# Mutating a nanobody against transcription factor E

The target is the HTH TFE/IIEα-type domain of transcription factor E from Pyrobaculum aerophilum.

Target sequence: MKDVYLYIVEKSVAWEFDSPEYGRLARKVAEMLYERKEDLTDDRIAILLNISTAETRRILQYLMRLNLVGVKKRTTEDYRIEYTWYVDDEIIK

Starting nanobody, numbered sequentially along the chain: QVQLVESGGGLVQAGGSLRLSCTASGRGFSTYWMAWFRQAPGKEREFLATVHPSGSSTYYMDSVKGRFTISRDKGKNTVYLQMDSLKPEDTAVYYCTAIAVGGGLIFYWGQGTQVTVSS

Predicted starting complex, target first:
């Protein structure tokens, strides 16, 4: 299941963005979320993968439109909205 | 919803070849990723190969790469698995799978076809 999920992520992004490079980055993002089984912010994902936050956000927003990643929001103590991203078994049915 | 019917399974000697076919009925064939899985007795289902809806991109697991070829024919709503250089460890029930993307991944399964490779 993991391998087919990651391949679909890669090729869906590569097709949408007309960029094999974005496809490979999207696979890395999805793989990190899949293997860690923890919720991460886009900034944290960008740091861990050594890519820009802008690239990370673009990938995550597209994958969210396909329901290939999940997102949660929370209000921080300083009244900011924070988004955390995840992959779980409900995405693969 | 899509319905999938596999055919082409059977008994073959090691080193031989088989071609599996899977015909899809229902709407949306052109939008699905098509895939093949297999399940040997006492093992979990194993992903083998998939092909993009356009037919232009394929992916193979290492266990079958170079021996198996997935392809699709949009005009016939059919996906194929060409299996060459078969080994006894390829003995399994082979499943055709359609994968819908957009509400997560939704898998539709055929009933399976038995492939038996004798030594």
């Amino acid at each position: 299941m993991k391998d087919v999920y990651l391949y679909i992520v890669e090729k869906s992004v590569a097709w949408e963005f007309d960029s094999p490079e974005y496809g490979r980055l999207a696979r890395k993002v999805a793989e990190m979320l899949y293997e860690r089984k923890e919720d991460l912010t886009d900034d944290r994902i960008a740091i861990l993968l050594n890519i820009s936050t802008a690239e990370t956000r673009r990938i995550l927003q597209y994958l969210m439109r396909l329901n290939l990643v999940g997102v949660k929001k929370r209000t921080t103590e300083d009244y900011r909205i924070e988004y955390t991203w995840y992959v779980d078994d409900e995405i693969i049915k | 919803q899509v319905q999938l019917v596999e055919s082409g399974g059977g008994l073959v000697q090691a080193g031989g070849s088989l071609r599996l076919s899977c015909t899809a009925s229902g709407r949306g064939f052109s939008t699905y990723w098509m895939a093949w899985f297999r399940q040997a007795p006492g093992k979990e289902r194993e992903f083998l190969a998939t092909v993009h809806p356009s037919g232009s991109s394929t992916y193979y697991m290492d266990s079958v790469k170079g021996r198996f070829t997935i392809s699709r024919d949009k005009g016939k709503n059919t996906v194929y698995l060409q299996m060459d250089s078969l080994k006894p460890e390829d003995t399994a029930v082979y499943y055709c799978t359609a994968i819908a993307v957009g509400g997560g991944l939704i898998f539709y399964w055929g009933q399976g076809t038995q492939v038996t490779v004798s030594s």

Every structure and every effect on binding described here is a computational prediction, not an experimental measurement.

## Step 1: G102Y + F107L

In the nanobody's CDR3, G102 hydrogen-bonds through its backbone to target N67, while F107 rests against target M1, V4 and I92. What happens when one grows and the other shrinks?

Result: The pair is disfavored by the calculation, so the starting design remains the parent. Y102 meets target L66 but loses the hydrogen bond, and L107 keeps only M1. Either loss could matter.

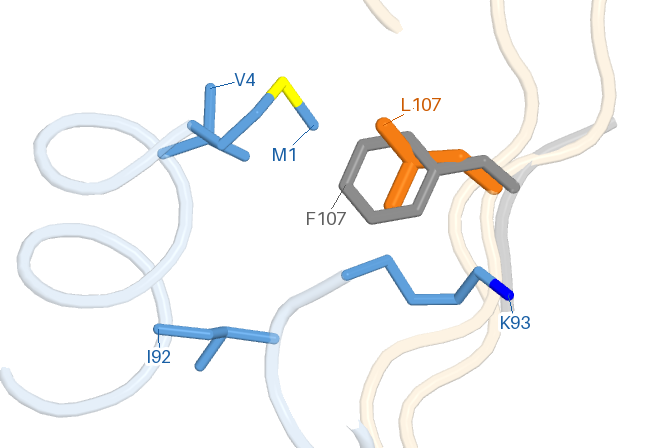
F107L beside target M1, V4 and I92, with the old side chain gray, the new one orange and target residues blue. These views use one predicted model apiece and draw its polar contacts as dashes; the text follows the consensus of the predictions, so the two can differ.

## Step 2: S54M + Y59E + V101A + G102V

In CDR2, S54 touches target W15 and Y59 touches target Y7. In CDR3, V101 contacts target L66 and L68, and G102 bonds to N67. How does reworking both loops fare?

Result: It comes out far behind in the prediction. E59 still meets Y7, but M54 finds no stable partner, and A101 and V102 only graze the target. Thinner contact in both loops probably contributes.

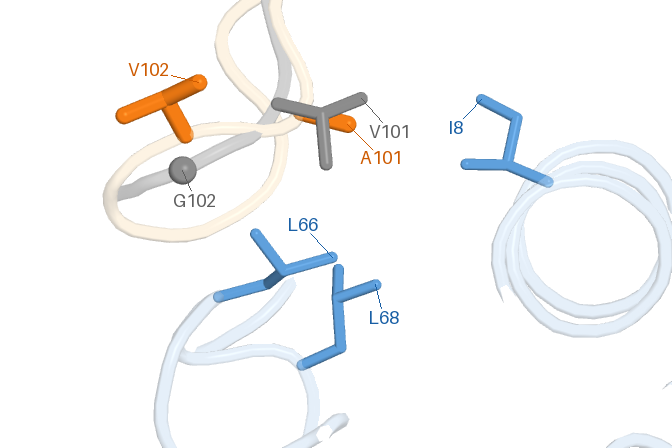
V101A and G102V near target I8, L66 and L68.

## Step 3: W33Q + H52I + S54W + F107W

W33 in CDR1 lies against target Y7, I8 and K11. H52 and S54 touch target W15, and F107 covers target M1, V4 and I92. Can the aromatic rings be redistributed?

Result: The calculation strongly disfavors this set. The nanobody cannot be placed reliably, so there are no contacts to explain the loss.

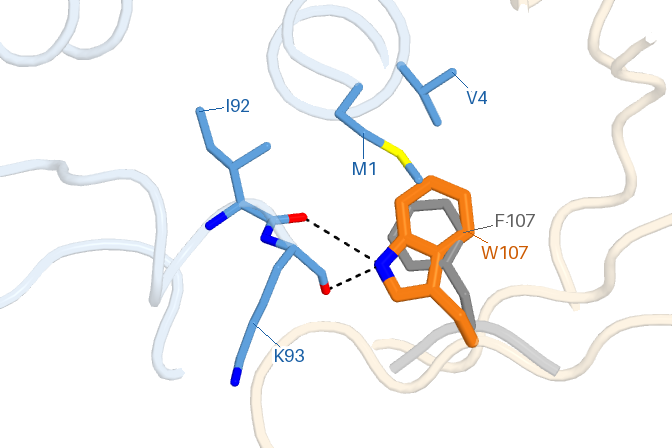
F107W with target M1, V4, I92 and K93.

## Step 4: S56T + G102T + G104I + L105M

S56 brushes target W15, while G102 and G104 make backbone hydrogen bonds to target N67 and L66. L105 nestles among target Y5, I8, L68 and I92, its backbone pairing with I91 and K93. Is there room for these replacements?

Result: The variant falls far behind in the prediction, with no dependable binding geometry. Branched residues may restrict backbone shapes that glycine allows, though no mutation is isolated.

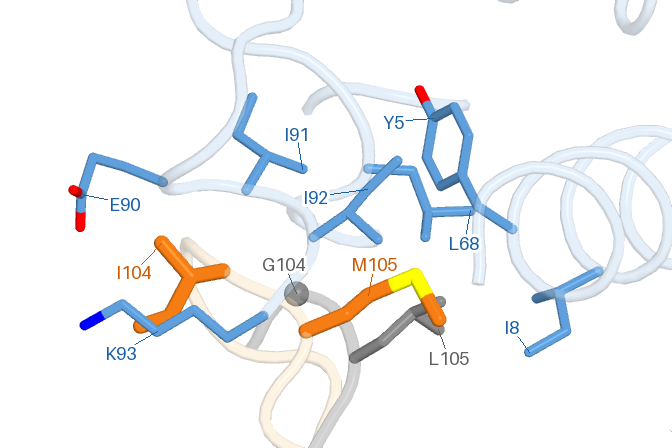
L105M and G104I near target Y5, I8, L68 and I92.

## Step 5: T50V + S56R + Y59K + I99L

T50 and Y59 contact target Y7, S56 skims target W15, and I99 meets target I8. What do new positive charges and reshaped aliphatic side chains bring?

Result: They are disfavored by the calculation. V50 and L99 add contact with target V4, R56 reaches W15, and K59 retains Y7. However, G104 loses its bond to target L66, which may outweigh those gains.

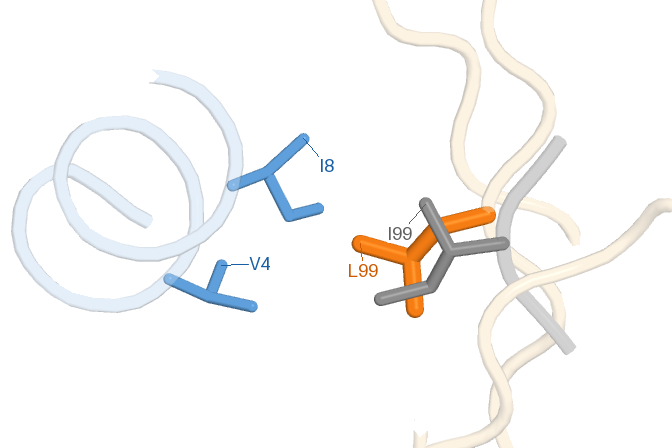
I99L next to target V4 and I8.

## Step 6: W33D + S57G + G102F + G104S

W33 covers target Y7, I8 and K11, and S57 hydrogen-bonds to Y7. The glycines bond to target N67 and L66. How does a set that trades a ring for a charge perform?

Result: The prediction puts it far behind. D33 forms a salt bridge with K11 and a hydrogen bond to Y7, but positions 57, 102 and 104 lose their bonds, as does L105 with target I91. The new polar contacts apparently cannot compensate.

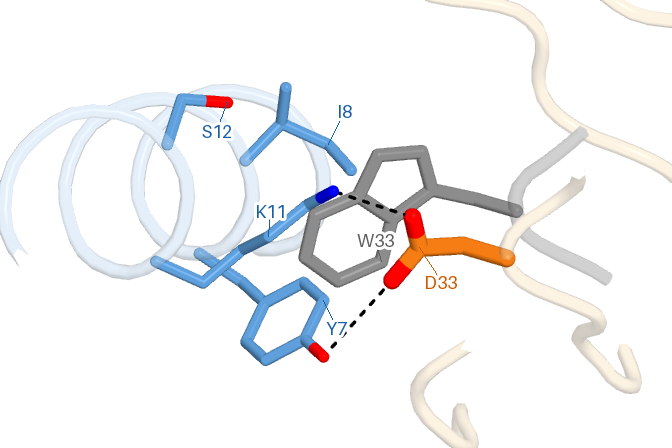
W33D among target Y7, I8, K11 and S12.

## Step 7: H52S

The ring of H52 leans on target W15. What follows if a small serine takes its place?

Result: H52S is favored by the calculation and becomes the parent. S52 has no lasting target contact, S57 loses its bond to target Y7, and T50 gains target V4. These contacts do not clearly explain the improvement.

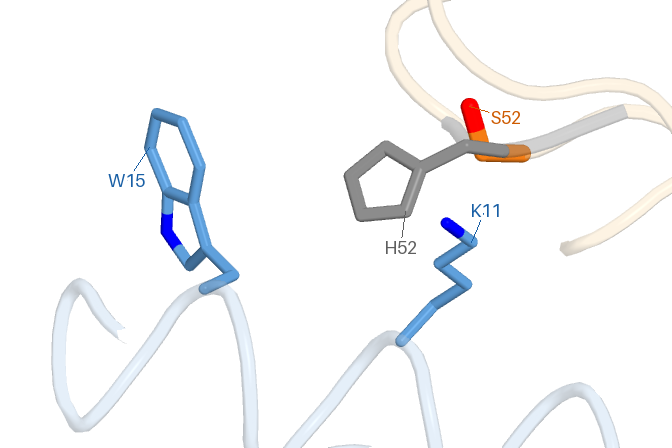
H52S near target K11 and W15.

## Step 8: T50M + V101P + G103L + L105E

T50 touches target V4 and Y7, V101 meets target L66 and L68, and G103 skirts L66, N67 and K93. L105 sits among target Y5, I8 and L68. Can CDR3 take a proline and an acid?

Result: This variant is heavily disfavored by the calculation, and its placement is uncertain. Burying glutamate in the hydrophobic site of L105 is one plausible cost.

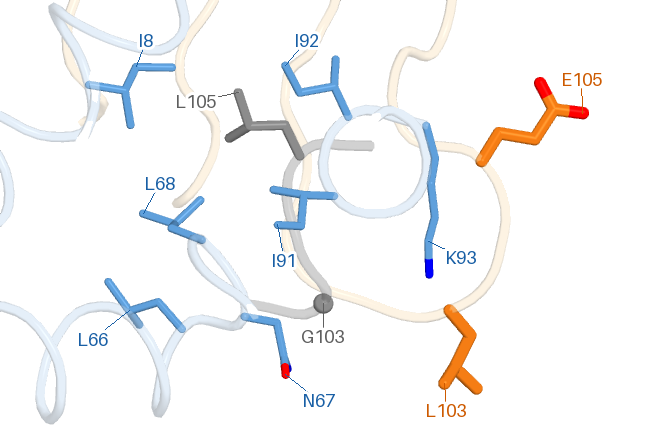
L105E and G103L overlaid on the parent's pose, near target I8, L66, L68 and K93.

## Step 9: S52D + G103R

S52 has no regular partner, and G103 only brushes target L66, N67 and K93. Do charges suit these peripheral positions?

Result: The pair comes out ahead in the prediction and is carried forward. D52 grazes target W15, and R103 keeps the same light contacts. No salt bridge appears, so the reason is unclear.

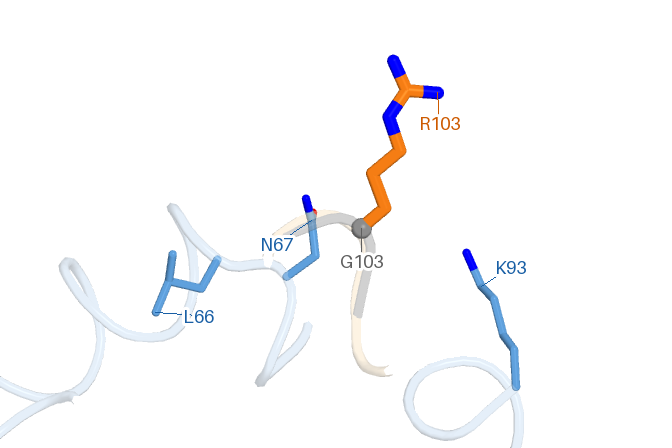
G103R beside target L66, N67 and K93.

## Step 10: W33F + S54Y + G55D + S57T

W33 contacts target Y7, I8 and K11. In this parent, S54 and G55 do not engage the target, and S57 skims Y7 and K11. What comes of a smaller ring at 33 and a bulkier CDR2?

Result: The calculation favors the set, making it the parent. F33 and T57 keep their predecessors' contacts. Y54 lies against target K11, S12 and W15 and hydrogen-bonds to S12. D55 touches W15, and both D55 and D52 form salt bridges with K11. This network likely outweighs lost contacts elsewhere, including the T58 backbone bond to Y7.

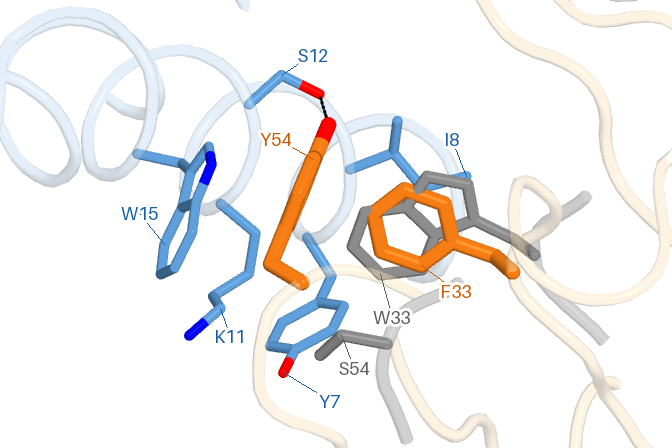
W33F and S54Y along target Y7, I8, K11, S12 and W15.

## Step 11: V101F

V101 now touches target I8 and L68. Does a larger hydrophobic side chain make a difference?

Result: It comes out about level in the prediction, and valine stays. F101 adds target L66, while the G104 backbone bond shifts from L66 to N67. The site seems to accept bulk without rewarding it.

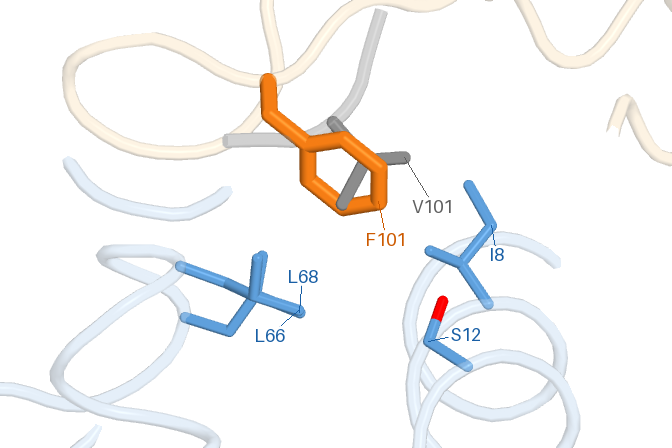
V101F near target I8, L66 and L68.

## Step 12: Y54S + D55G

Y54 contacts target K11, S12 and W15, and D55 meets K11 and W15. What happens if both return to their starting identities?

Result: The reversal is strongly disfavored by the calculation. Neither residue holds on to the target, and D52 also loses its salt bridge. This supports the pair's role in step 10, without separating their contributions.

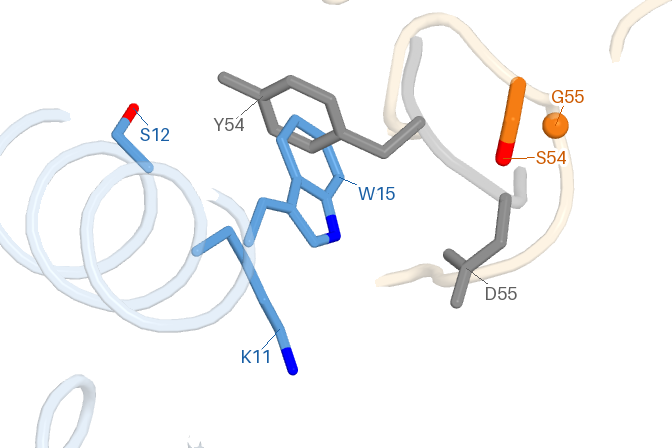
Y54S and D55G opposite target K11, S12 and W15.

## Step 13: Y59A

Y59 rests against target Y7. How much does its ring matter?

Result: The prediction is essentially unchanged, and the parent keeps tyrosine. A59 still touches Y7, suggesting that the ring adds little.

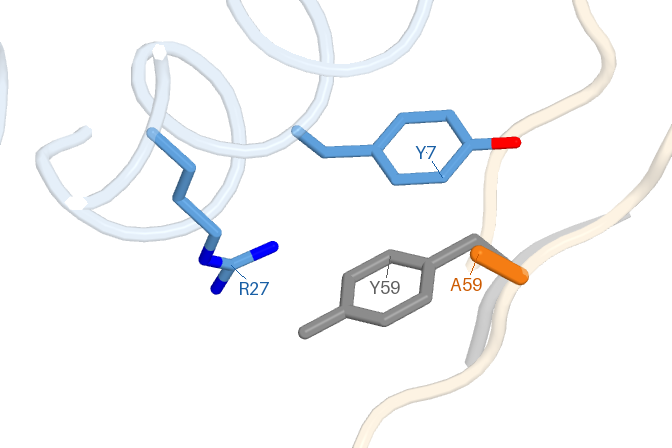
Y59A with target Y7 and R27.

## Step 14: G102R

G102 bonds through its backbone to target N67. What does a long, charged side chain do here?

Result: G102R comes out behind in the prediction. R102 merely grazes target R65 and L66, the N67 bond disappears, and L105 loses its bond to target I91. Glycine probably permits a loop shape that the tested replacements disturb.

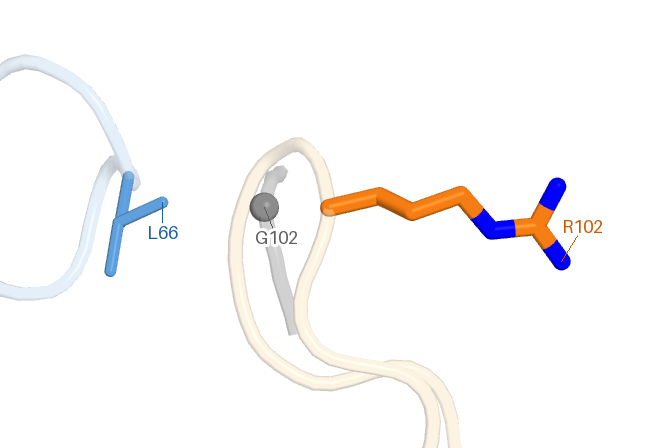
G102R next to target L66.

## Step 15: F107L

F107 now contacts target M1 and V4. How does leucine fare on its own?

Result: The calculation finds little difference, and phenylalanine stays. L107 retains only M1, so the V4 contact looks dispensable. This points to G102Y as the likelier cost in step 1, although the parent differed.

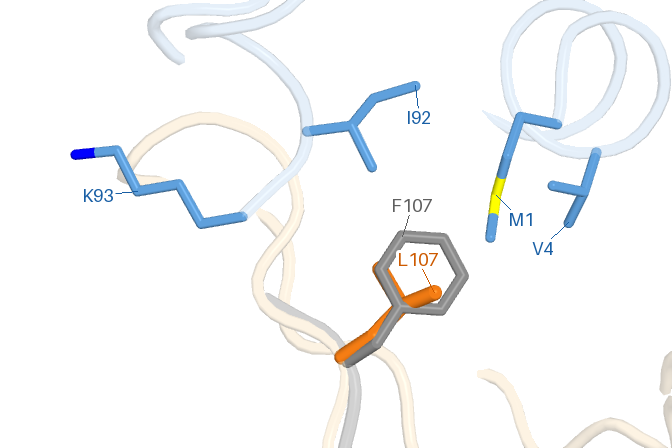
F107L near target M1, V4 and I92.

## Step 16: Y59F + L105T

Y59 touches target Y7. L105 fits among target Y5, I8 and L68 and pairs its backbone with I91 and K93. What if a hydroxyl is removed from one site and introduced at the other?

Result: The pair lands far behind in the prediction. F59 keeps Y7, but T105 loses its snug fit and backbone bonds, and G104 releases target L66. Since position 59 tolerates alanine, the shorter, more polar threonine is the likelier cause.

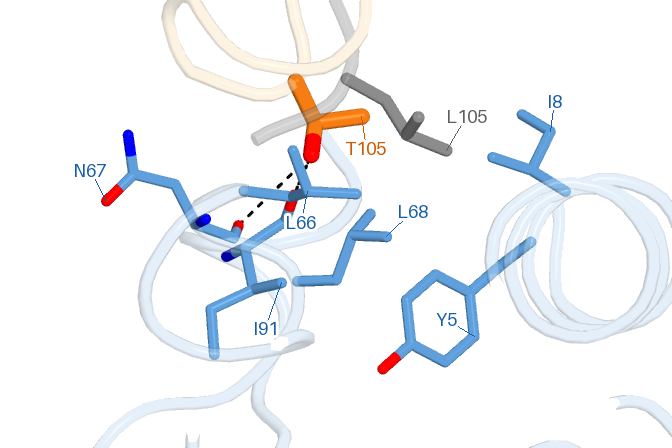
L105T among target Y5, I8, L66, L68 and I91.

## Step 17: T57N + G104A

T57 lightly touches target Y7 and K11, while G104 pairs its backbone with target L66. Do such modest changes register?

Result: They are strongly disfavored by the calculation. N57 gains a backbone bond to Y7, but A104 loses the L66 bond, and L105 loses target Y5 and its bond to I91. Even a methyl group may displace this loop, though G104A is not tested alone.

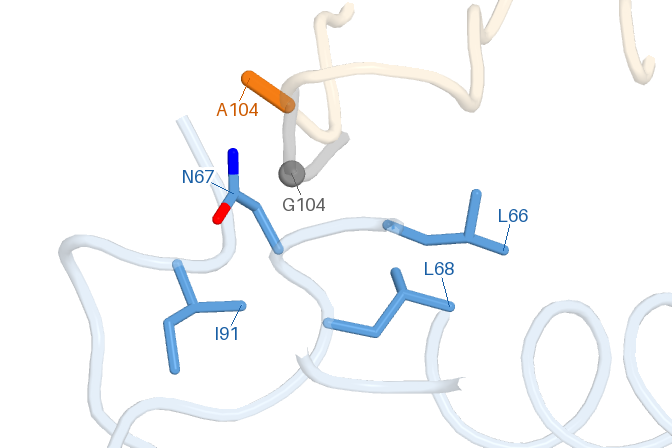
G104A beside target L66, N67, L68 and I91.

## The final design

The best design is the parent from step 10, carrying W33F + H52D + S54Y + G55D + S57T + G103R. It comes out far ahead of the start in the prediction, with a confidently modelled interface.

Final sequence: QVQLVESGGGLVQAGGSLRLSCTASGRGFSTYFMAWFRQAPGKEREFLATVDPYDSTTYYMDSVKGRFTISRDKGKNTVYLQMDSLKPEDTAVYYCTAIAVGRGLIFYWGQGTQVTVSS

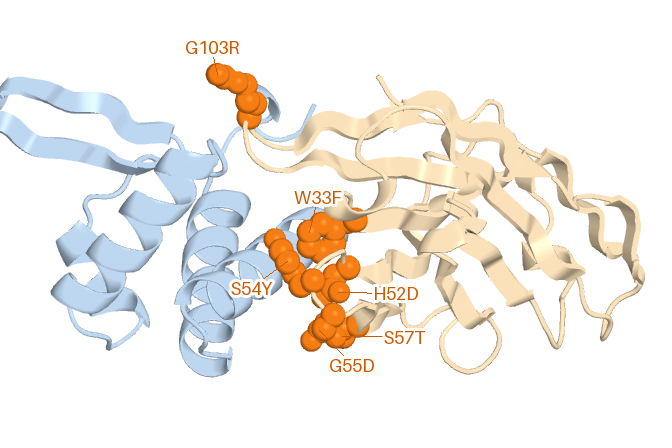
The final complex, with the target pale blue, the nanobody pale orange and side chains that differ from the start as orange spheres.

## What this target wants

The predictions favor an aromatic residue at nanobody position 33 over target Y7, I8 and K11. Nearby, they favor Y54 against target S12 and W15, together with aspartates at 52 and 55 facing target K11.

In CDR3, they favor leucine at 105 among target Y5, I8 and L68, with glycines at 102 and 104 preserving backbone bonds to target N67 and L66. Nanobody positions 59, 101 and 107 appear more forgiving, each accepting a different-sized nonpolar residue.

The changes to avoid, by these calculations, are side chains at 102 or 104, polar replacements at 33 or 105, and stripping 54 and 55 together, though much of that evidence comes from combined mutations. New contacts are not predicted to pay when they cost CDR3 its backbone pairing with the target.